The target is a bacterial DUF2190 domain-containing protein, possibly a single domain of it.

Target sequence: MATLTRVAAASMDSSTGMFAPQVTGNLYAGEVLDVAAPCYIKASDGKVYMSNGTAANEAASFDGFTARACSSGEAVTLFGVGARFRYGTGLAVGNLFISATAGRLDDAATVGGTVAVARVINSTDIRVIRNG

Starting minibinder sequence: SYPEALLRFEQQMYGEFKAIFLQAVRESDAERAAYAAAGRPQTEEEFNRMFSKRMDRVEADFQVYYARRYREFLEEMANS

Predicted starting complex, target first:
């Protein structure tokens, strides 16, 4: 198992991403968020945090992916099923799980990330396959 | 208002796409299970090819459907 390497220039495919369910409206980043990062909306403050599969708790949940990096306090839109990202290079096709590294994806289930949320579909791209 | 109506329309479209896409994911998983039960398990590459073909069709069909629904939305706004 391994956390996938995300290229610095990772981006969402806007031509297909426009159909992906969006969670928006009064959502703000509670911390710095990476580009193309799985995130959850924290119940205690209603803000967006990067998903973390280290433990089986709220942080391992998933509400959507960021389309771009966000500063803490910035307005955020999260993208759900069907979103496609240019994510890496040399990727092996297969299911992806919430990583024990916050905001990252693993090619095997983690303690908290037990259900696949995305899938590598070719050597560079991933596709979101679940909403939270 | 138009901005509020547009938001509701877009949220409806997101919900419809979510349902269709998730059903297609379930169909892909069921197909994989059927191959395995028949003693012909798919490799990851074979599954990915079928999965991607199915998802591409879902998106292409939805794009045509969305264009129609958007035209209908605009007509509704113009007539109200």
């Amino acid at each position: 198992m391994a956390t996938l390497t995300r290229v610095a220039a990772a981006s969402m495919d806007s031509s297909t991403g426009m159909f992906a369910p969006q969670v928006t409206g009064n959502l703000y980043a509670g911390e710095v968020l990476d580009v193309a990062a799985p995130c959850y909306i924290k119940a205690s403050d209603g803000k967006v945090y990067m998903s973390n599969g280290t433990a089986a708790n709220e942080a391992a949940s998933f509400d959507g992916f960021t389309a771009r990096a966000c500063s803490s306090g910035e307005a955020v839109t999260l993208f759900g099923v069907g979103a496609r990202f240019r994510y890496g290079t040399g990727l092996a096709v297969g299911n992806l799980f919430i990583s024990a590294t916050a905001g990252r994806l693993d090619d095997a289930a983690t303690v908290g990330g037990t259900v696949a949320v995305a899938r590598v579909i070719n050597s560079t791209d991933i596709r979101v396959i679940r909403n939270g | 208002s138009y901005p509020e109506a547009l938001l509701r329309f877009e949220q409806q479209m997101y919900g419809e796409f979510k349902a269709i896409f998730l059903q297609a994911v379930r169909e892909s998983d069921a197909e994989r299970a059927a191959y395995a039960a028949a003693g012909r398990p798919q490799t990851e590459e074979e599954f990915n090819r079928m999965f991607s073909k199915r998802m591409d069709r879902v998106e292409a069909d939805f794009q045509v459907y969305y264009a129609r629904r958007y035209r209908e939305f605009l007509e509704e706004m113009a007539n109200s």

Every structure and outcome described here is a computed prediction, not a laboratory measurement.

## Mutant 1

The first mutant is p.Phe21Tyr + p.Asn48Met + p.Phe51Val + p.Glu59Gln. Phe21, in the binder's first helix, lies against target Val81, Gly82 and Arg127. In the second helix, Asn48 hydrogen-bonds to the backbone of target Ile121, Phe51 covers target Arg119, Ile121 and Ile129, and Glu59 forms a salt bridge with target Arg127. Predicted affinity falls sharply, and no reliable binding arrangement emerges. Losing polar anchors and aromatic bulk together may be responsible.

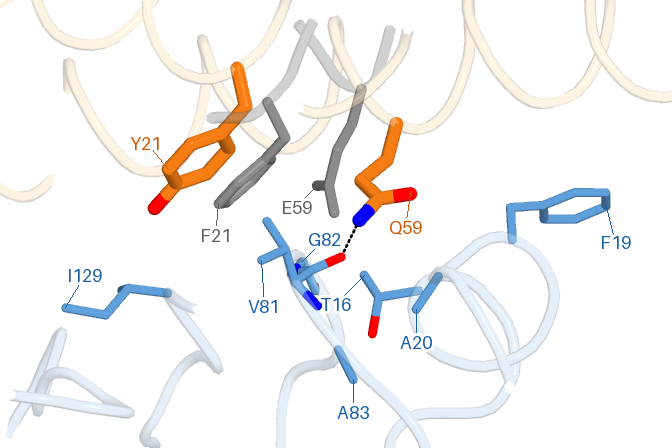
Close-up of p.Glu59Gln and p.Phe21Tyr with target Thr16, Phe19, Val81 and Gly82, showing old side chains in gray, new ones in orange and target residues in blue. Here and below, any dashes link polar atoms that lie close in one sampled model; the text counts only contacts that most of the models share.

## Mutant 2

In p.Tyr14Asn + p.Glu44Gln + p.Phe51Leu + p.Met55Val, the original Tyr14 contacts target Phe19, Pro21 and Gln22, while Glu44 pairs with target Arg119. Phe51 covers the target's Ile121 patch, and Met55 grazes target Arg127. The mutant ranks far lower and cannot be placed with confidence. Removing aromatic rings and a salt bridge plausibly weakens both ends of the interface.

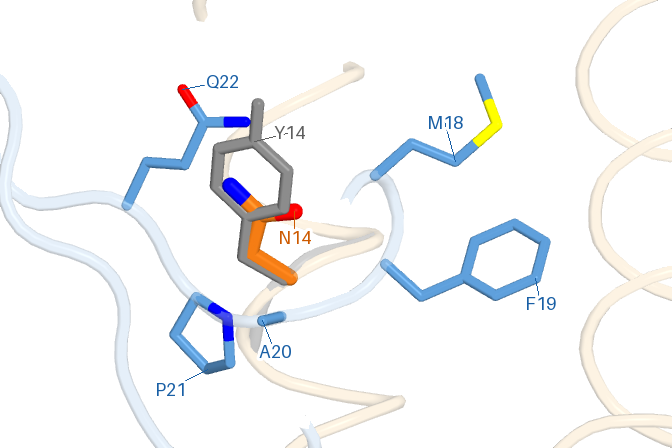
p.Tyr14Asn, overlaid on the earlier pose, with target Phe19, Pro21 and Gln22.

## Mutant 3

The replacement p.Lys18Thr shortens a first-helix side chain resting on target Pro21 and Asn131. Predicted affinity decreases. Thr18 only brushes Asn131, and binder Tyr14 loses its packing against target Gln22, although binder Tyr66 gains target Met18. Threonine probably lacks the reach for this target loop.

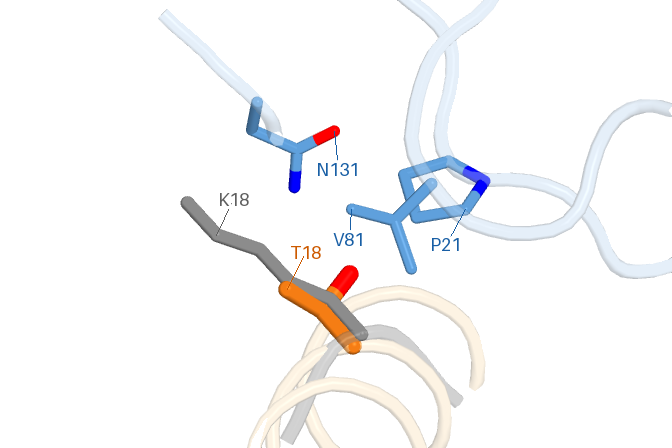
p.Lys18Thr with target Pro21, Val81 and Asn131.

## Mutant 4

Next, p.Phe62Arg replaces a second-helix ring that lies against target Phe19. Predicted affinity rises, making this the best design so far. Arg62 still contacts Phe19, as its long chain and flat charged group allow. Elsewhere, binder Val25 meets target Ile129, and binder Met55 and Asp56 engage target Arg127 as binder Phe21 leaves it. The gain may come from this repositioning, including the new Asp56 salt bridge.

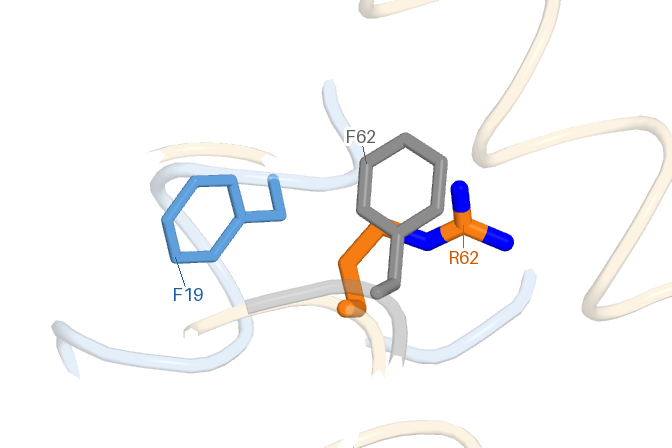
p.Phe62Arg with target Phe19.

## Mutant 5

The pair p.Leu22Phe + p.Phe47Tyr enlarges Leu22, which touches target Val81, and adds a hydroxyl to Phe47, which rests on target Arg119. Predicted binding is much weaker, with no dependable placement. Crowding at either site is a possible cause.

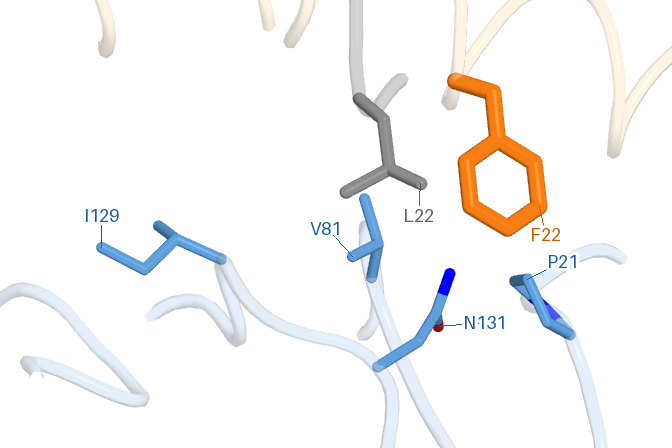
p.Leu22Phe with target Pro21, Val81, Ile129 and Asn131.

## Mutant 6

With p.Glu45Arg, the charge is reversed on a second-helix residue that only skims target Val93. The result is a far poorer predicted binder. Arg45 makes no lasting contact, so direct interactions do not explain the drop, though added positive charge may be unwelcome near target Arg119.

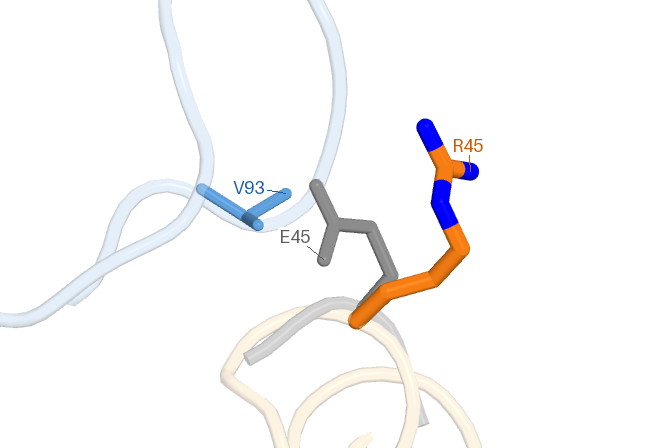
p.Glu45Arg with target Val93.

## Mutant 7

The replacement p.Phe47Lys removes the ring lying against target Arg119. Predicted affinity decreases greatly. Lys47 finds no stable partner, and the salt bridges from binder Glu44 and Glu59 disappear, although binder Asp29 now pairs with Arg119. An aromatic face suits arginine, whereas lysine probably repels it.

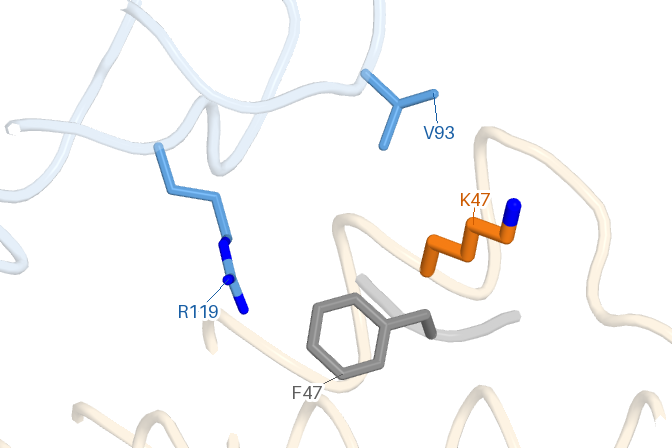
p.Phe47Lys with target Val93 and Arg119.

## Mutant 8

In p.Val25Tyr + p.Asn48Gln, both side chains grow. Val25 sits against target Ile129, while Asn48 touches target Val93 and bonds to the Ile121 backbone. The mutant ranks far lower, and its position on the target is uncertain. Tyrosine may not fit, or glutamine may overshoot the hydrogen bond.

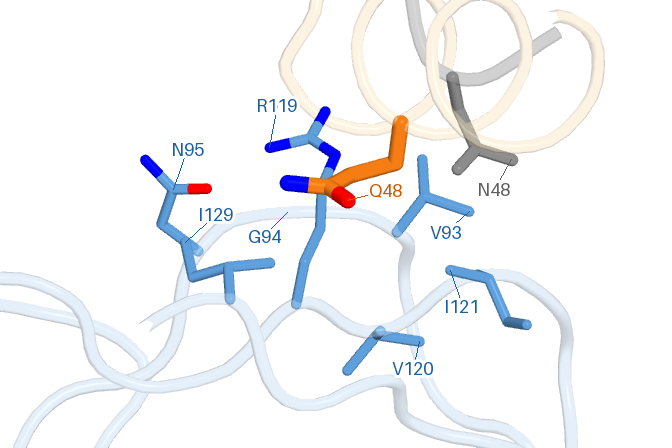
p.Asn48Gln, overlaid on the earlier pose, with target Val93, Val120 and Ile121.

## Mutant 9

The combination p.Met50Arg + p.Arg62Phe alters Met50, which has no persistent target contact, and Arg62, which lies on target Phe19. Predicted binding is weaker. Phe62 keeps that contact and Arg50 makes none, while binder Phe21 regains target Arg127 and binder Val25 loses target Ile129. This partly reverses the shift in mutant 4, but either replacement could contribute.

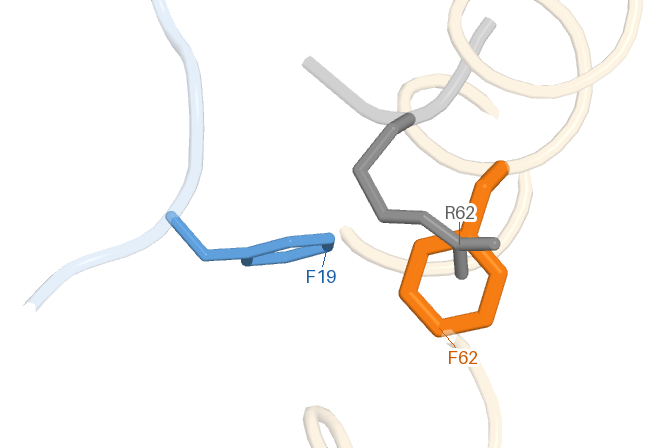
p.Arg62Phe with target Phe19.

## Mutant 10

This mutant is p.Phe21Glu + p.Glu44Asp + p.Ser52Asn + p.Glu59Asn. Phe21 covers target Val81 and Gly82, Ser52 grazes target Ile121, and Glu44 and Glu59 pair with target Arg119 and Arg127, respectively. Predicted affinity falls steeply, and no credible complex forms. A charge on nonpolar surface and shortened arginine partners may both be costly.

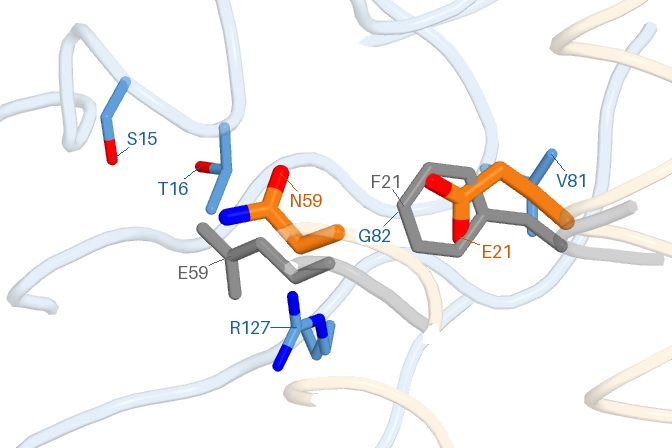
p.Glu59Asn and p.Phe21Glu with target Thr16, Val81, Gly82 and Arg127.

## Mutant 11

In p.Ser52Val + p.Glu59His + p.Arg62Phe + p.Met77Gln, the outgoing Ser52 skims target Ile121, Arg62 contacts target Phe19, and Met77 has no regular partner. Glu59 pairs with target Arg127 but also lies near the like-charged target Asp13. Predicted affinity increases, and this becomes the best design so far.

Val52 settles against Ile121, His59 hydrogen-bonds to Arg127, and Phe62 stays on Phe19, while Gln77 makes no steady contact. Binder Phe17 and Phe21 gain target Gly82 and Arg127, respectively. Better nonpolar packing and relief of repulsion are plausible reasons, though no replacement is isolated.

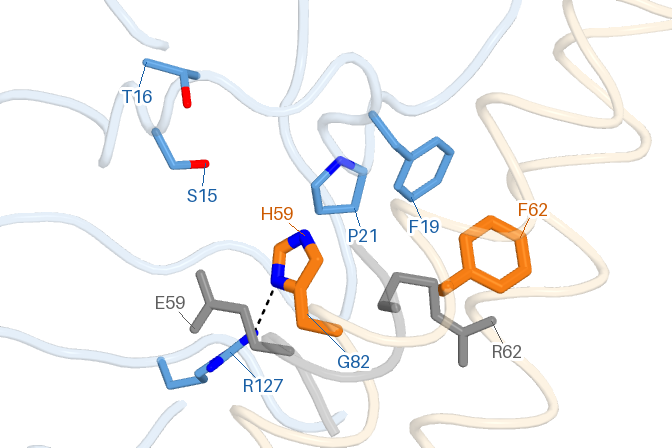
p.Glu59His and p.Arg62Phe with target Ser15, Thr16, Phe19 and Arg127.

## Mutant 12

The pair p.Ile20Leu + p.Met55Ser changes Ile20, which has no sustained target contact, and Met55, which now only brushes target Arg127. The mutant is a better predicted binder and takes over as the best design so far. Leu20 remains uninvolved and Ser55 still just skims Arg127, so the contacts do not explain the gain.

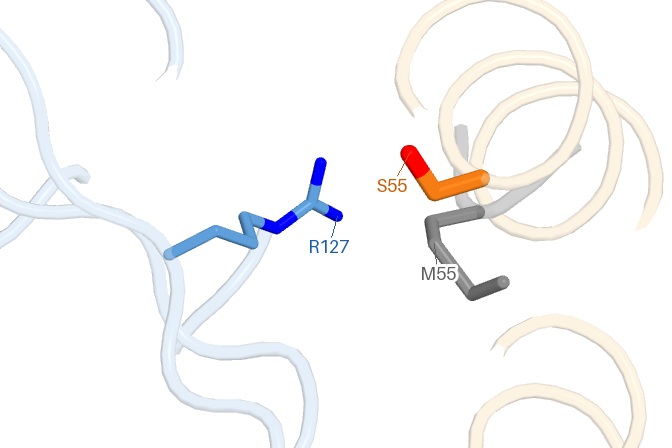
p.Met55Ser with target Arg127.

## Mutant 13

Next comes p.Glu44Leu + p.Glu45Asp + p.Val52Met + p.Tyr66Phe. Glu44 pairs with target Arg119, Glu45 grazes target Val93, Val52 contacts target Ile121, and Tyr66 rests on target Phe19. Predicted binding is far weaker, without a trustworthy arrangement. Leucine cannot form the salt bridge, which may be part of the cause.

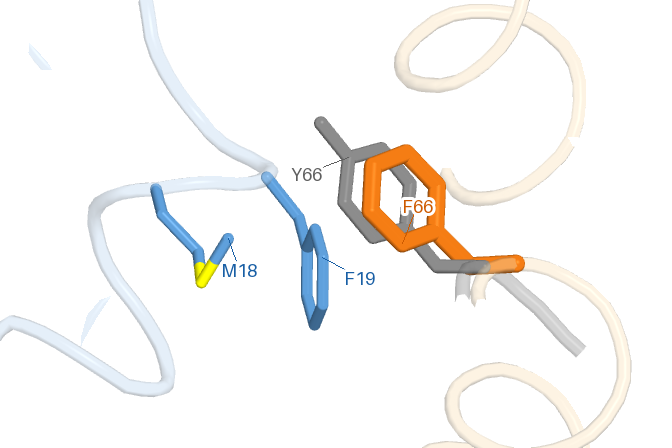
p.Tyr66Phe, overlaid on the earlier pose, with target Met18 and Phe19.

## Mutant 14

The replacement p.Phe62Ile exchanges the ring on target Phe19 for a branched aliphatic group. The mutant ranks lower. Ile62 still touches Phe19, leaving the contacts uninformative. The flat groups of phenylalanine and arginine may match the target's ring better.

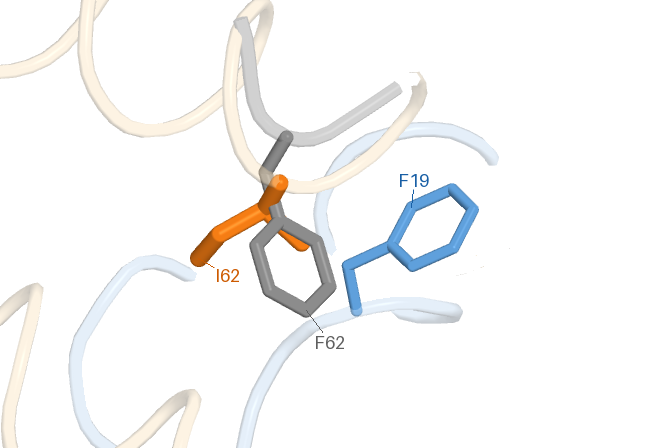
p.Phe62Ile with target Phe19.

## Mutant 15

Here p.Leu22Phe is made alone, enlarging the side chain against target Val81. Predicted affinity falls sharply. Phe22 only skims target Val81, Ile129 and Asn131. Binder Gln63 and Tyr66 lose target Phe19, despite new contacts from binder Tyr14 and His59. The ring probably fits poorly and shifts the binder, which could also account for mutant 5.

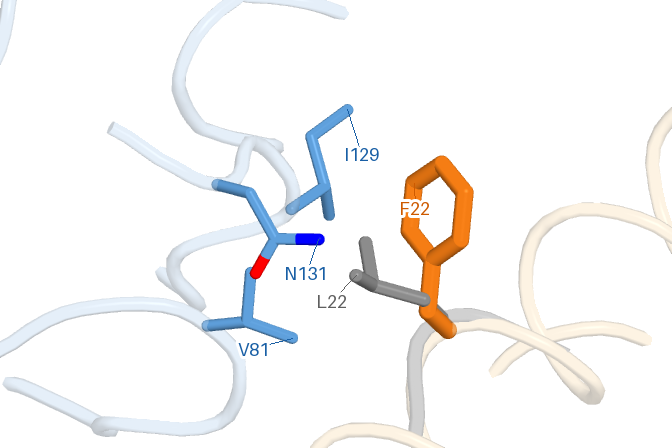
p.Leu22Phe with target Val81, Ile129 and Asn131.

## Mutant 16

In p.Tyr14Ile + p.Lys18Trp + p.Val25Trp + p.Glu44Phe, the outgoing Tyr14 covers target Phe19 and Pro21, and Lys18 hydrogen-bonds to the Pro21 backbone. Val25 touches target Ile129, and Glu44 pairs with target Arg119. This is a much poorer predicted binder, with no settled position. The bulky rings may obstruct the interface while removing polar anchors.

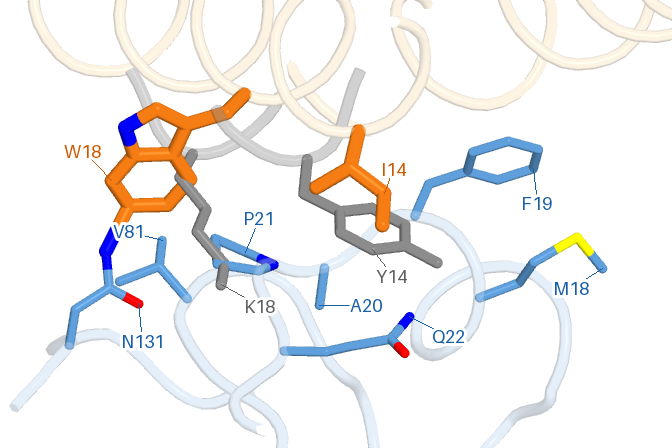
p.Lys18Trp and p.Tyr14Ile with target Phe19, Pro21, Val81 and Asn131.

## Mutant 17

The set p.Pro3Glu + p.Lys18Gln + p.Arg40Glu + p.His59Glu includes Pro3 and the loop residue Arg40, neither in steady contact. Lys18 bonds to target Pro21, while His59 now bonds to the backbone of target Ser15 and touches Thr16 and Phe19. Predicted affinity decreases.

Gln18 hydrogen-bonds to target Asn131, and Glu59 pairs with target Arg127 but again approaches Asp13. Binder Glu44 loses its salt bridge, and binder Phe51 leaves target Ile129. These losses and the renewed repulsion may outweigh the new bonds.

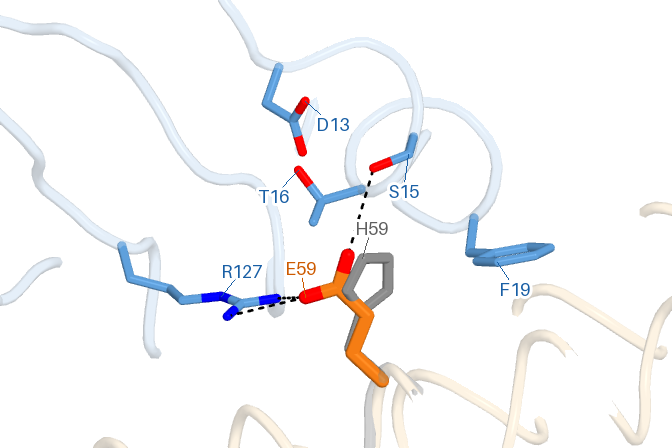
p.His59Glu with target Asp13, Ser15, Thr16, Phe19 and Arg127.

## Mutant 18

With p.Lys18Thr + p.Phe21Glu, the replaced residues are the lysine bonded to target Pro21 and the ring against target Val81, Gly82 and Arg127. The mutant ranks lower. Thr18 touches Val81 instead, and Glu21 keeps Val81 and Gly82 without pairing with Arg127, which binder Phe51 and Ser55 now engage. Since Thr18 was unfavorable alone, glutamate's share is unclear.

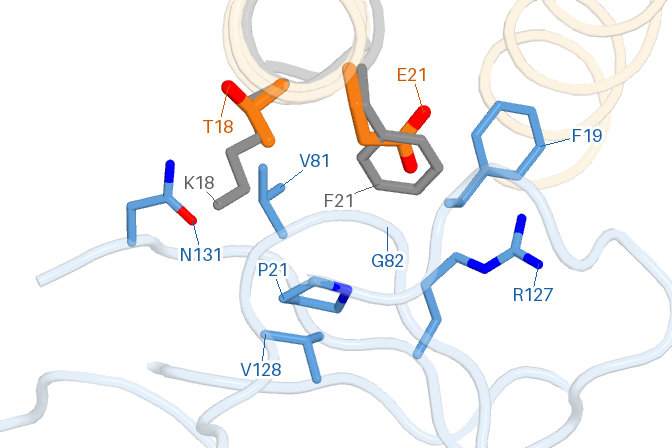
p.Phe21Glu and p.Lys18Thr with target Pro21, Val81, Gly82 and Arg127.

## Mutant 19

This mutant is p.Phe21Tyr + p.Arg32Asn + p.Glu44Ser + p.Phe62Gly. Phe21 contacts target Val81, Gly82 and Arg127, and Phe62 covers target Phe19. Arg32 lies near the like-charged target Arg119, with which Glu44 pairs. Predicted binding is much weaker.

Tyr21 loses Arg127, Ser44 only grazes target Val93, and Gly62 scarcely reaches Phe19. Asn32 removes the repulsion and binder Asp29 pairs with Arg119, but these gains apparently cannot offset the lost packing and Glu44 salt bridge.

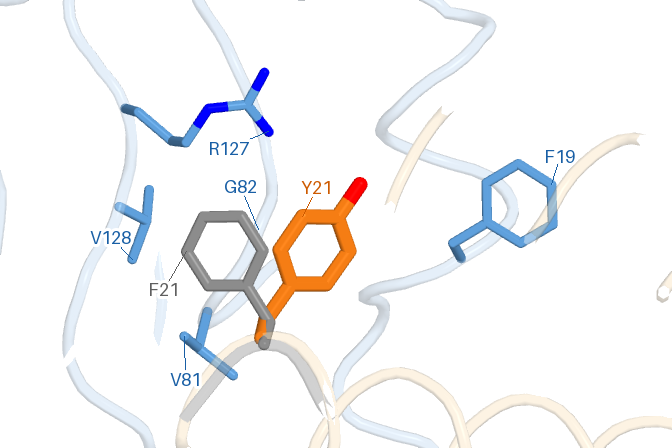
p.Phe21Tyr with target Phe19, Val81, Gly82 and Arg127.

## Final design

The best design overall is mutant 12, which ranks far higher than the start and has a confidently predicted interface. It carries p.Ile20Leu + p.Ser52Val + p.Met55Ser + p.Glu59His + p.Met77Gln, with position 62 back at phenylalanine.

Final sequence: SYPEALLRFEQQMYGEFKALFLQAVRESDAERAAYAAAGRPQTEEEFNRMFVKRSDRVHADFQVYYARRYREFLEEQANS

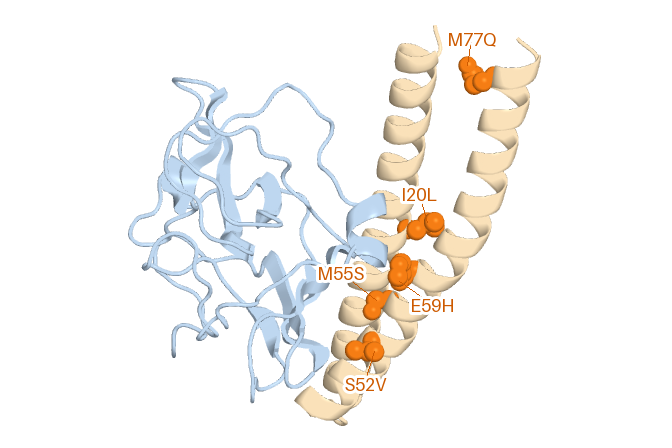
The final complex, with the target in pale blue, the binder in pale orange and side chains that differ from the start as orange spheres.

## What the predictions favor

The predictions favor surrounding target Phe19 with binder Tyr14, Phe17, Phe62, Gln63 and Tyr66. Position 62 suits phenylalanine, or arginine in an earlier background, while isoleucine fares worse than phenylalanine. Long Lys18 reaches target Pro21, Phe21 covers target Val81 and Gly82, and moderately sized Leu22 and Val25 meet target Val81 and Ile129.

Around target Ile121, the preferred design uses nonpolar Phe51 and Val52, with Asn48 bonding to the backbone. The target's arginines take aromatic and acidic partners: Phe47 and Glu44 for Arg119, and Phe21 and Asp56 for Arg127. His59 fits beside target Ser15 without bringing negative charge near Asp13.

Single replacements argue most clearly against positive charge at binder positions 45 and 47, phenylalanine at 22 and threonine at 18. Enlarging Val25 or Asn48 and replacing Glu44 or Phe51 also look unfavorable, but that evidence comes only from combined replacements.